A phenylalanine on a helix near the end of the chain, flanked by other greasy side chains and two acidic ones, marks this site on a LytR/AlgR family response regulator from Eubacteriales. The binder is a nanobody, numbered sequentially along its chain rather than by an antibody scheme. All structures, and every gain or loss in binding, are computed predictions that no experiment has checked.

The target: MIEIAVCDDDKFTVNYIVNTLTHISKKNNLYINIHTFTSGMEFISNYNPSKSYDIIFLDILLDSLNGIDIAKHIRENNDITKIIFISSSSEYILDGYDVEASNYLIKPLDYEKLNKVFIKAIKSLYNTNSKLLKINQGSKTITLPLSKVLYFEVYNRKVIAILDNSTIEFYSRLSDIEVLISNYNFVRCHRSYLVNVCKISQLSSSEITLNNFAKIPIGKKYINNVENAFFKFIDSI

The starting nanobody: QLQLVESGGGLVQAGGSMRLSCAASRNIEDFVMGWHRQAPGKQRELVAKIFRRFTDYADSVKGRFTISRDNTKNTVYLQMNSLKVEDTAVYYCAAAEGLTGAKYWGQGTQVTVSS

Backbone model:
């Protein structure tokens, strides 16, 4: 699930961004959750660096706060969230660079501009993402760095996470894990396997070879989804 | 292991058409094949890619360029129509087996679009 914030005091702009991102996400089989804010004060009062967003669409000229100042606050908390600025003018581009913005959009927005910027931000998340998956097991919380996971396997009502040098098992359904992490370069390839696309070294019509030389079967009904996921992430061959 | 040889580049007038070919030394079915280009003073960019029935294009070439493949000849094509001066670049064929698998590049072929 990709967590997205949209902050703009113009309700029409907020609605346009939400509808457009929803359409793009459906077209690209992405699972997104969008949080909307119509003032800078509302955004700041809800901001928590421990539960940071993956992507923030942030208007620069808000009625009570400057979006550049909000971005500075985010960076002061060592938050590496992808920030995409929205503005009616180009005059703040250098300021956006100074706060390490991912992109800068000039109003009026359209589908093509939003699609390009959004997909680029998504790809950047997958390349540099240190996302931690948290799994509650009674009084314990298991924390998994997704970039280190090769695949998940089902065994005897448990899920086993396979990492390069270790395994971690926990009580869950593979389908529940699949929903939680499907936007983080994982694809279901078999009723019993969920694979990190970033760890694929070879893909045949029946089998996935991973970086650790493990060979994972591809179930008949999963092949189209596996091929699509693989294709979408081979961007810089 | 995999050799890629581009052909078909040259000089063409704006509005014209050209087809690039990339011959591979062996079967390419399990590879994501692509065309990249590098204009003078710019970074190399993906133009188009193909994997089995899936294709994708850079926004700047959608509707004008078409990528295709012939598995019996181990060849990938880039049909370029309605060429613009800004399409002038060295075009490279590329192949990849995975994100961490082997990557292969051709030597490149020059495309020059004159006004």
């Amino acid at each position: 699930m990709i967590e997205i914030a949209v902050c703009d005091d113009d309700k029409f702009t907020v609605n346009y961004i939400v509808n457009t991102l929803t359409h793009i996400s459906k077209k690209n089989n992405l699972y997104i959750n969008i949080h909307t804010f119509t003032s800078g004060m509302e955004f700041i009062s809800n901001y928590n660096p421990s539960k940071s967003y993956d992507i923030i669409f942030l208007d620069i000229l808000l009625d009570s706060l400057n979006g550049i100042d909000i971005a500075k606050h985010i960076r002061e908390n060592n938050d590496i969230t992808k920030i995409i600025f929205i503005s009616s003018s180009s005059e703040y581009i250098l300021d956006g660079y100074d706060v390490e913005a991912s992109n800068y959009l000039i109003k009026p927005l359209d589908y093509e501009k939003l699609n390009k910027v959004f997909i680029k931000a998504i790809k950047s998340l997958y390349n540099t993402n240190s996302k931690l998956l948290k799994i509650n097991q009674g009084s314990k919380t298991i924390t998994l760095p997704l970039s280190k996971v090769l695949y998940f396997e089902v065994y005897n009502r448990k899920v086993i996470a396979i990492l390069d040098n270790s395994t971690i098992e926990f009580y869950s359904r593979l389908s529940d894990i699949e929903v939680l992490i499907s936007n983080y370069n994982f694809v279901r390839c078999h009723r019993s396997y969920l694979v990190n696309v970033c760890k694929i070294s070879q893909l045949s019509s029946s089998e996935i070879t991973l970086n650790n030389f493990a060979k994972i079967p591809i179930g008949k009904k999963y092949i189209n989804n596996v091929e699509n996921a693989f294709f979408k992430f081979i961007d810089s061959i | 292991q995999l050799q890629l040889v581009e052909s078909g580049g040259g000089l063409v007038q704006a509005g014209g058409s050209m087809r690039l070919s990339c011959a591979a030394s062996r079967n390419i079915e399990d590879f994501v094949m692509g065309w990249h280009r590098q204009a003078p003073g710019k970074q190399r960019e993906l133009v188009a890619k193909i994997f089995r029935r899936f294709t994708d294009y850079a926004d700047s070439v959608k509707g004008r360029f078409t990528i295709s493949r012939d598995n019996t000849k181990n060849t990938v094509y880039l049909q370029m129509n309605s060429l613009k001066v800004e399409d002038t670049a060295v075009y490279y064929c590329a192949a990849a087996e995975g994100l961490t698998g082997a990557k292969y590049w051709g030597q490149g072929t020059q495309v020059t679009v004159s006004s």

That phenylalanine is the target's Phe231. Each variant below is compared with the parent sequence, meaning the best design so far.

What happens when Val32Gly in CDR1 is paired with Phe51Trp in CDR2?

Result: The variant underperforms badly in silico. Both original side chains rest against the target's Phe230 and Phe231, and after the swaps no reliable pose emerges. Glycine may leave a cavity or tryptophan may crowd the helix, but the effects cannot be separated.

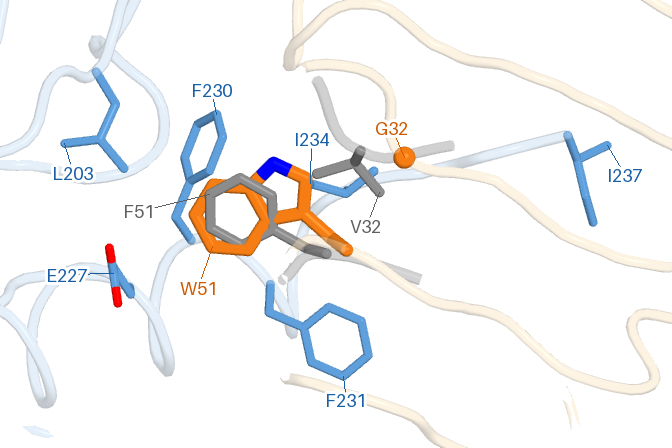
Val32Gly and Phe51Trp, with old side chains in gray, new ones in orange and target residues, including Phe230 and Phe231, in blue. Dashes in these pictures mark polar contacts in a single prediction; the description keeps to bonds found in a majority of the models.

How does Thr100Tyr in CDR3 fare?

Result: It underperforms the parent sequence. Threonine hydrogen-bonds to the target's Asn211, whereas the tyrosine variant cannot be placed with confidence. The ring may be too bulky here.

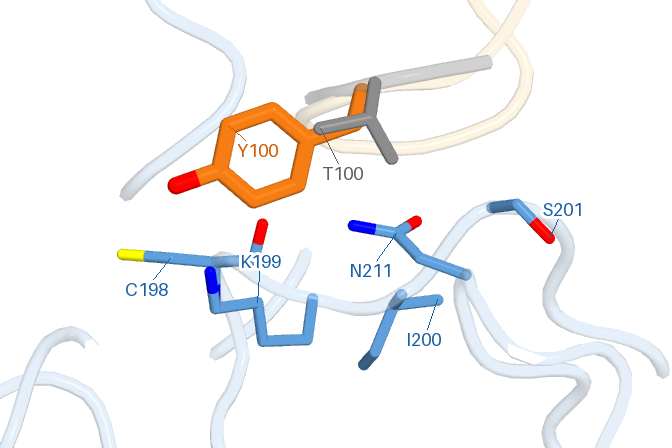
Thr100Tyr near target residues Ile200, Ser201 and Asn211.

What about Gly101Leu, one step along?

Result: This swap also underperforms in silico. Glycine only grazes the target's Ser201, and with leucine the pose becomes uncertain. So faint a contact does little to explain the loss.

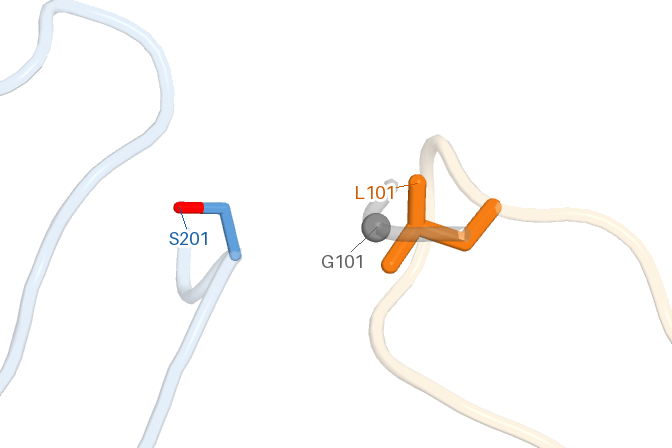
Gly101Leu beside the target's Ser201.

What does Leu99Phe do in the same loop?

Result: Predicted performance is about unchanged. Leucine leans on the target's Phe233, while phenylalanine also reaches Cys198 and Ile234 and forms a backbone hydrogen bond with Ile200. However, binder Thr100 loses its bond to target Asn211, perhaps cancelling the gain. Leucine stays.

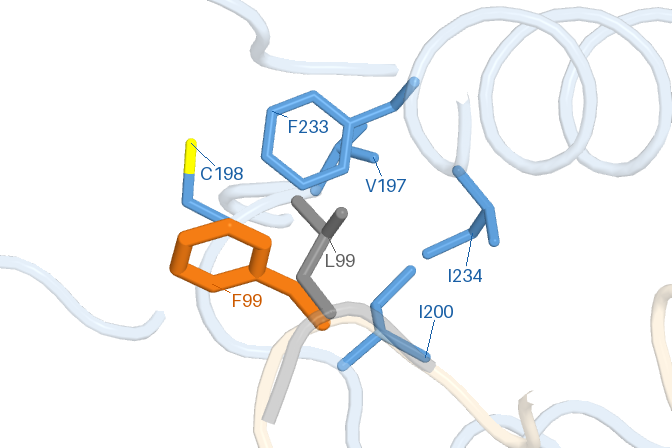
Leu99Phe among target residues Cys198, Ile200, Phe233 and Ile234.

Does Phe54Tyr in CDR2 make a difference?

Result: The variant runs roughly level with the parent sequence and is not kept. Either ring lies against the target's Glu227, Asn228 and Phe231. Tyrosine adds a hydrogen bond to the backbone of target Asn224, possibly offset by binder Arg52 losing its packing against Glu227.

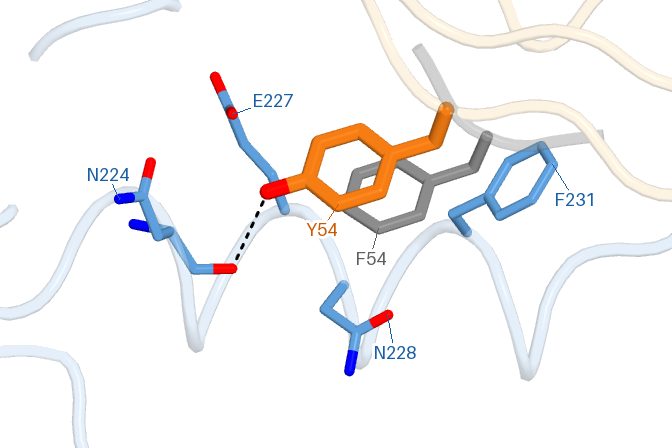
Phe54Tyr with target residues Asn224, Glu227, Asn228 and Phe231.

What comes of combining Arg52Ile and Arg53Tyr?

Result: In silico, the pair underperforms by a wide margin. Both CDR2 arginines form salt bridges with the target's Glu227, and Arg53 also hydrogen-bonds to target Asn224. Without them no convincing pose is found, plausibly because the glutamate loses both positive partners.

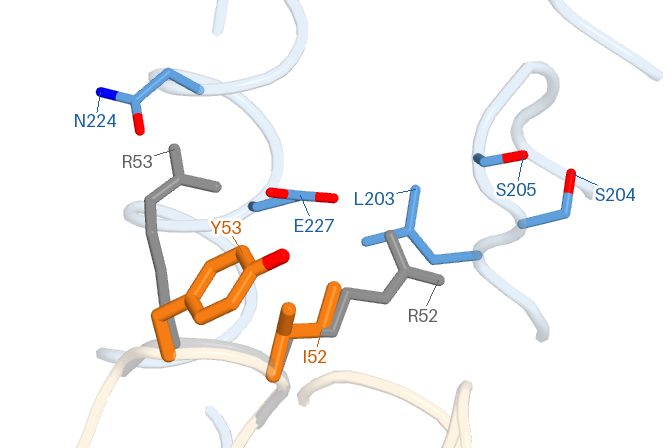
Arg52Ile and Arg53Tyr near target residues Leu203, Asn224 and Glu227.

How does Phe54Leu compare?

Result: Leucine outperforms phenylalanine in silico and joins the parent sequence. It touches the same target residues, Glu227, Asn228 and Phe231, but other contacts rearrange. Binder Arg53 gains packing against target Asn224 and a hydrogen bond to Asn228, while binder Arg52 and Lys103 lose packing against target Glu227 and Ile237, respectively. A smaller hydrophobic side chain may cover the patch while giving its neighbour room.

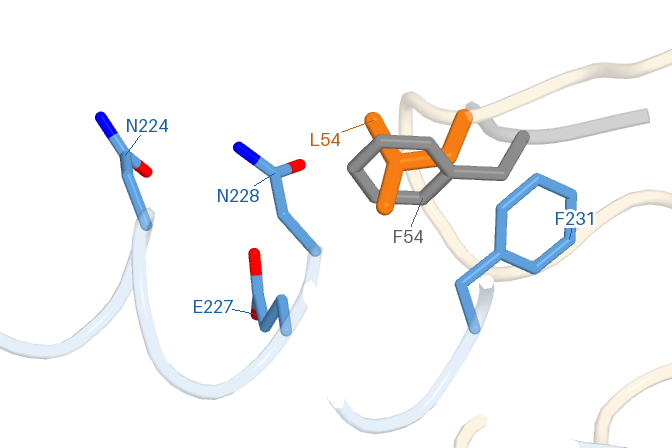
Phe54Leu against target residues Glu227, Asn228 and Phe231.

And Lys49Ile together with Leu54Arg?

Result: This variant underperforms severely, and no dependable pose is predicted. In the parent sequence, Lys49 hydrogen-bonds to the target backbone at Phe231 and Ile234, which an isoleucine side chain cannot do. Arginine also puts a charge where Leu54 meets the target's Phe231. Either change could be responsible.

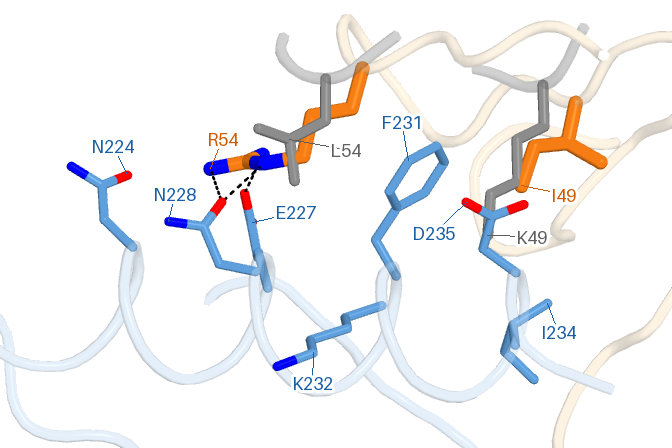
Lys49Ile and Leu54Arg with target residues Glu227, Phe231, Ile234 and Asp235.

What is the effect of Thr100Gly?

Result: The swap outperforms in silico and is carried forward. In the parent sequence, threonine hydrogen-bonds to the backbone of target Ile200 and rests on Asn211. Glycine merely brushes them, but binder Gly98 gains a backbone hydrogen bond with target Ser201. Given the earlier tyrosine result, the loop seems to settle better without a side chain here.

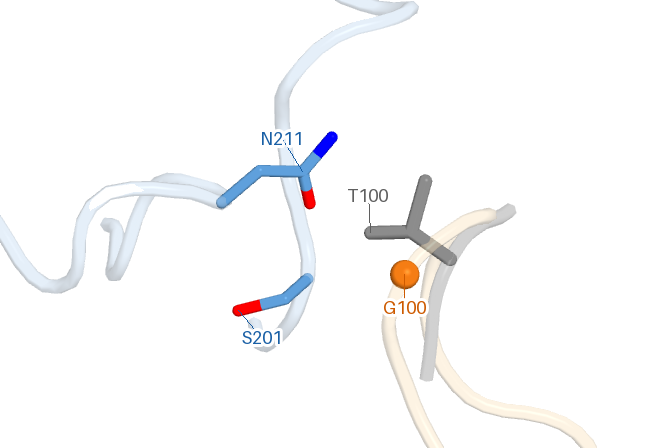
Thr100Gly beside target residues Ser201 and Asn211.

Where do Gly101Thr and Ala102Tyr take the design?

Result: Together they outperform the parent sequence, and both are kept. Alanine has no lasting contact, whereas tyrosine lies against the target's Ile234 and Asp235. Binder position 101 trades a glancing touch on target Ser201 for one on Ile234. The pose shifts, bringing binder Leu46, Ala96 and Leu99 against target Asp235, Ile234 and Lys199, respectively, and breaking Gly98's new bond. Broader packing probably helps, though neither swap is tested alone.

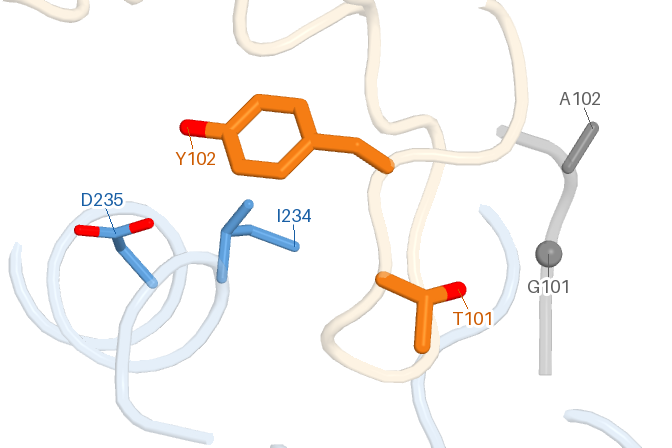
Gly101Thr and Ala102Tyr with target residues Ile234 and Asp235.

What follows from Phe51Leu plus Arg53Ile?

Result: The combination falls far short in silico, leaving no trustworthy pose. Arg53 has no persistent contact by this stage, but Phe51 nestles among the target's Leu203, Glu227, Phe230 and Phe231. Losing that ring is the likelier cause, although the pairing leaves this unproven.

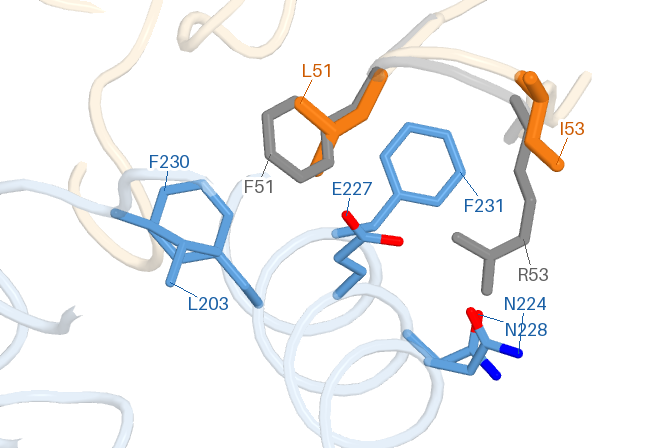
Phe51Leu and Arg53Ile near target residues Leu203, Glu227, Phe230 and Phe231.

How does Arg52Asn do on its own?

Result: Asparagine underperforms arginine in silico. Arginine offers a salt bridge to target Glu227 and a hydrogen bond to the backbone of Leu203. The shorter, neutral asparagine manages only a hydrogen bond to Glu227, suggesting that charge and reach matter.

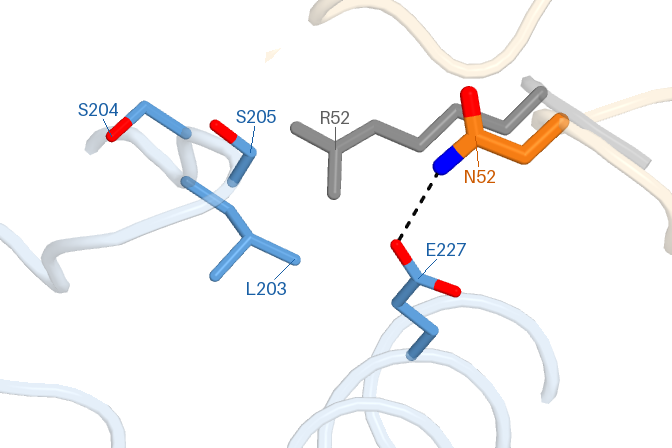
Arg52Asn with target residues Leu203 and Glu227.

What do Leu99Pro and Lys103Arg bring to CDR3?

Result: They underperform the parent sequence. Leu99 now lies along target Lys199, Ile200 and Ser201, with a backbone hydrogen bond to Ile200. Proline, which has no backbone NH, touches target Cys198, Ile200 and Phe233 but lacks that bond, and binder Glu97 loses its bond to target Gln202. Neither side chain at binder position 103 holds a contact, so suspicion falls on proline.

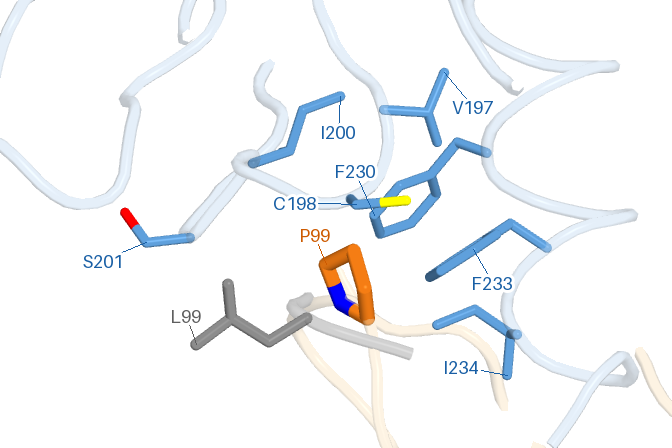
Leu99Pro among target residues Cys198, Ile200 and Phe233.

What if Arg52Pro accompanies Glu97Arg?

Result: The variant underperforms heavily in silico. Proline gives up arginine's links to target Leu203 and Glu227. Arg97 still touches target Gln202 but lacks glutamate's hydrogen bond, and binder Leu99 loses its packing against target Ile200. The damage may come from both loops.

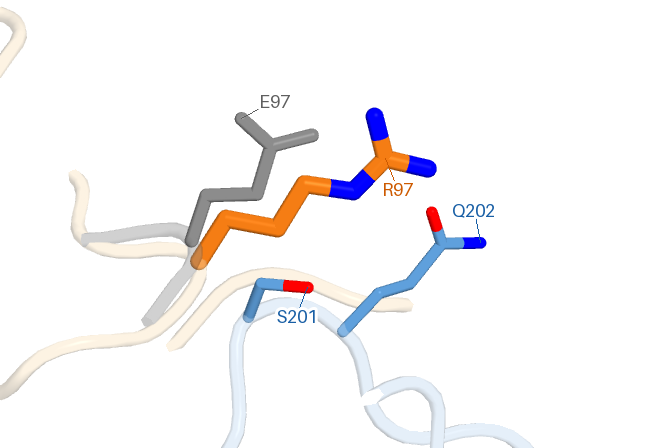
Glu97Arg beside target residues Ser201 and Gln202.

How do Arg53Gly and Gly100Thr work out?

Result: Here the pair greatly underperforms the parent sequence. Binder position 53 has no stable contact before or after. Gly100's faint touches on target Phe233, Ile234 and Ile237 disappear, as does Leu99's packing against target Ile200. These small losses hardly explain so large a drop, and altered loop shape may contribute.

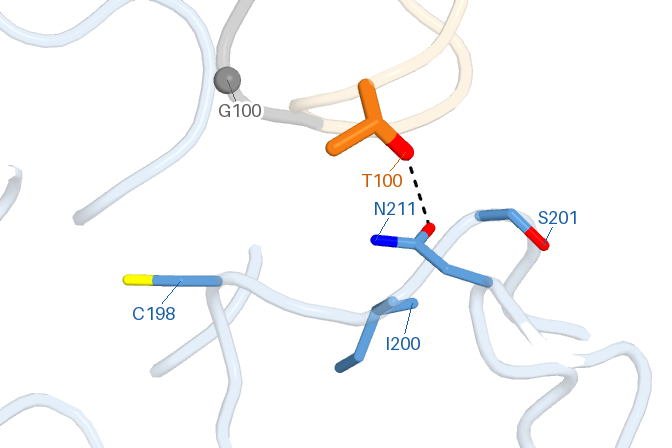
Gly100Thr near target residues Ile200, Ser201 and Asn211.

The best design overall carries Phe54Leu, Thr100Gly, Gly101Thr and Ala102Tyr. It far outperforms the starting nanobody in silico, with a confidently predicted interface.

Its sequence: QLQLVESGGGLVQAGGSMRLSCAASRNIEDFVMGWHRQAPGKQRELVAKIFRRLTDYADSVKGRFTISRDNTKNTVYLQMNSLKVEDTAVYYCAAAEGLGTYKYWGQGTQVTVSS

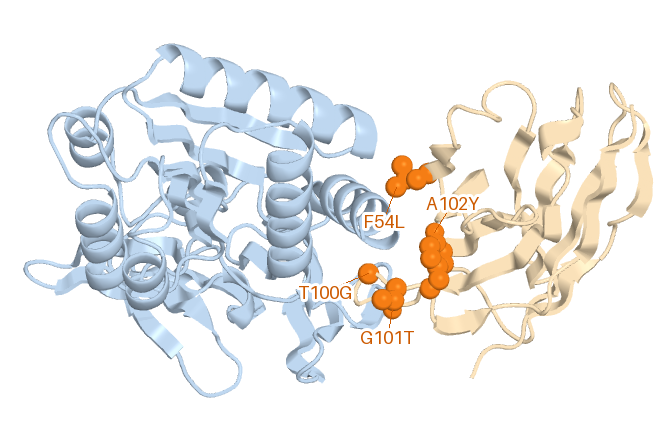
The final complex, with the target in pale blue, the binder in pale orange and side chains that differ from the start as orange spheres.

What this target wants, according to the predictions, is hydrophobic cover for its helix around Phe230, Phe231 and Ile234. The binder supplies this with Val32, aromatic Phe51, a leucine in preference to a ring at 54, and Tyr102, introduced alongside Thr101. Polar anchors surround that core: binder Lys49 reaches the backbone of target Phe231, a long, positive Arg52 pairs with target Glu227, and binder Glu97 hydrogen-bonds to target Gln202. In CDR3, the predictions favor glycine at 100 and a residue at 99 whose backbone can bond to target Ile200.

They disfavor bulk at binder position 100, leucine at 101 and a short, neutral side chain at 52. Proline at 52 or 99 and replacements of Val32, Lys49, Phe51, Arg53 or Glu97 also look risky, though that evidence comes only from paired swaps.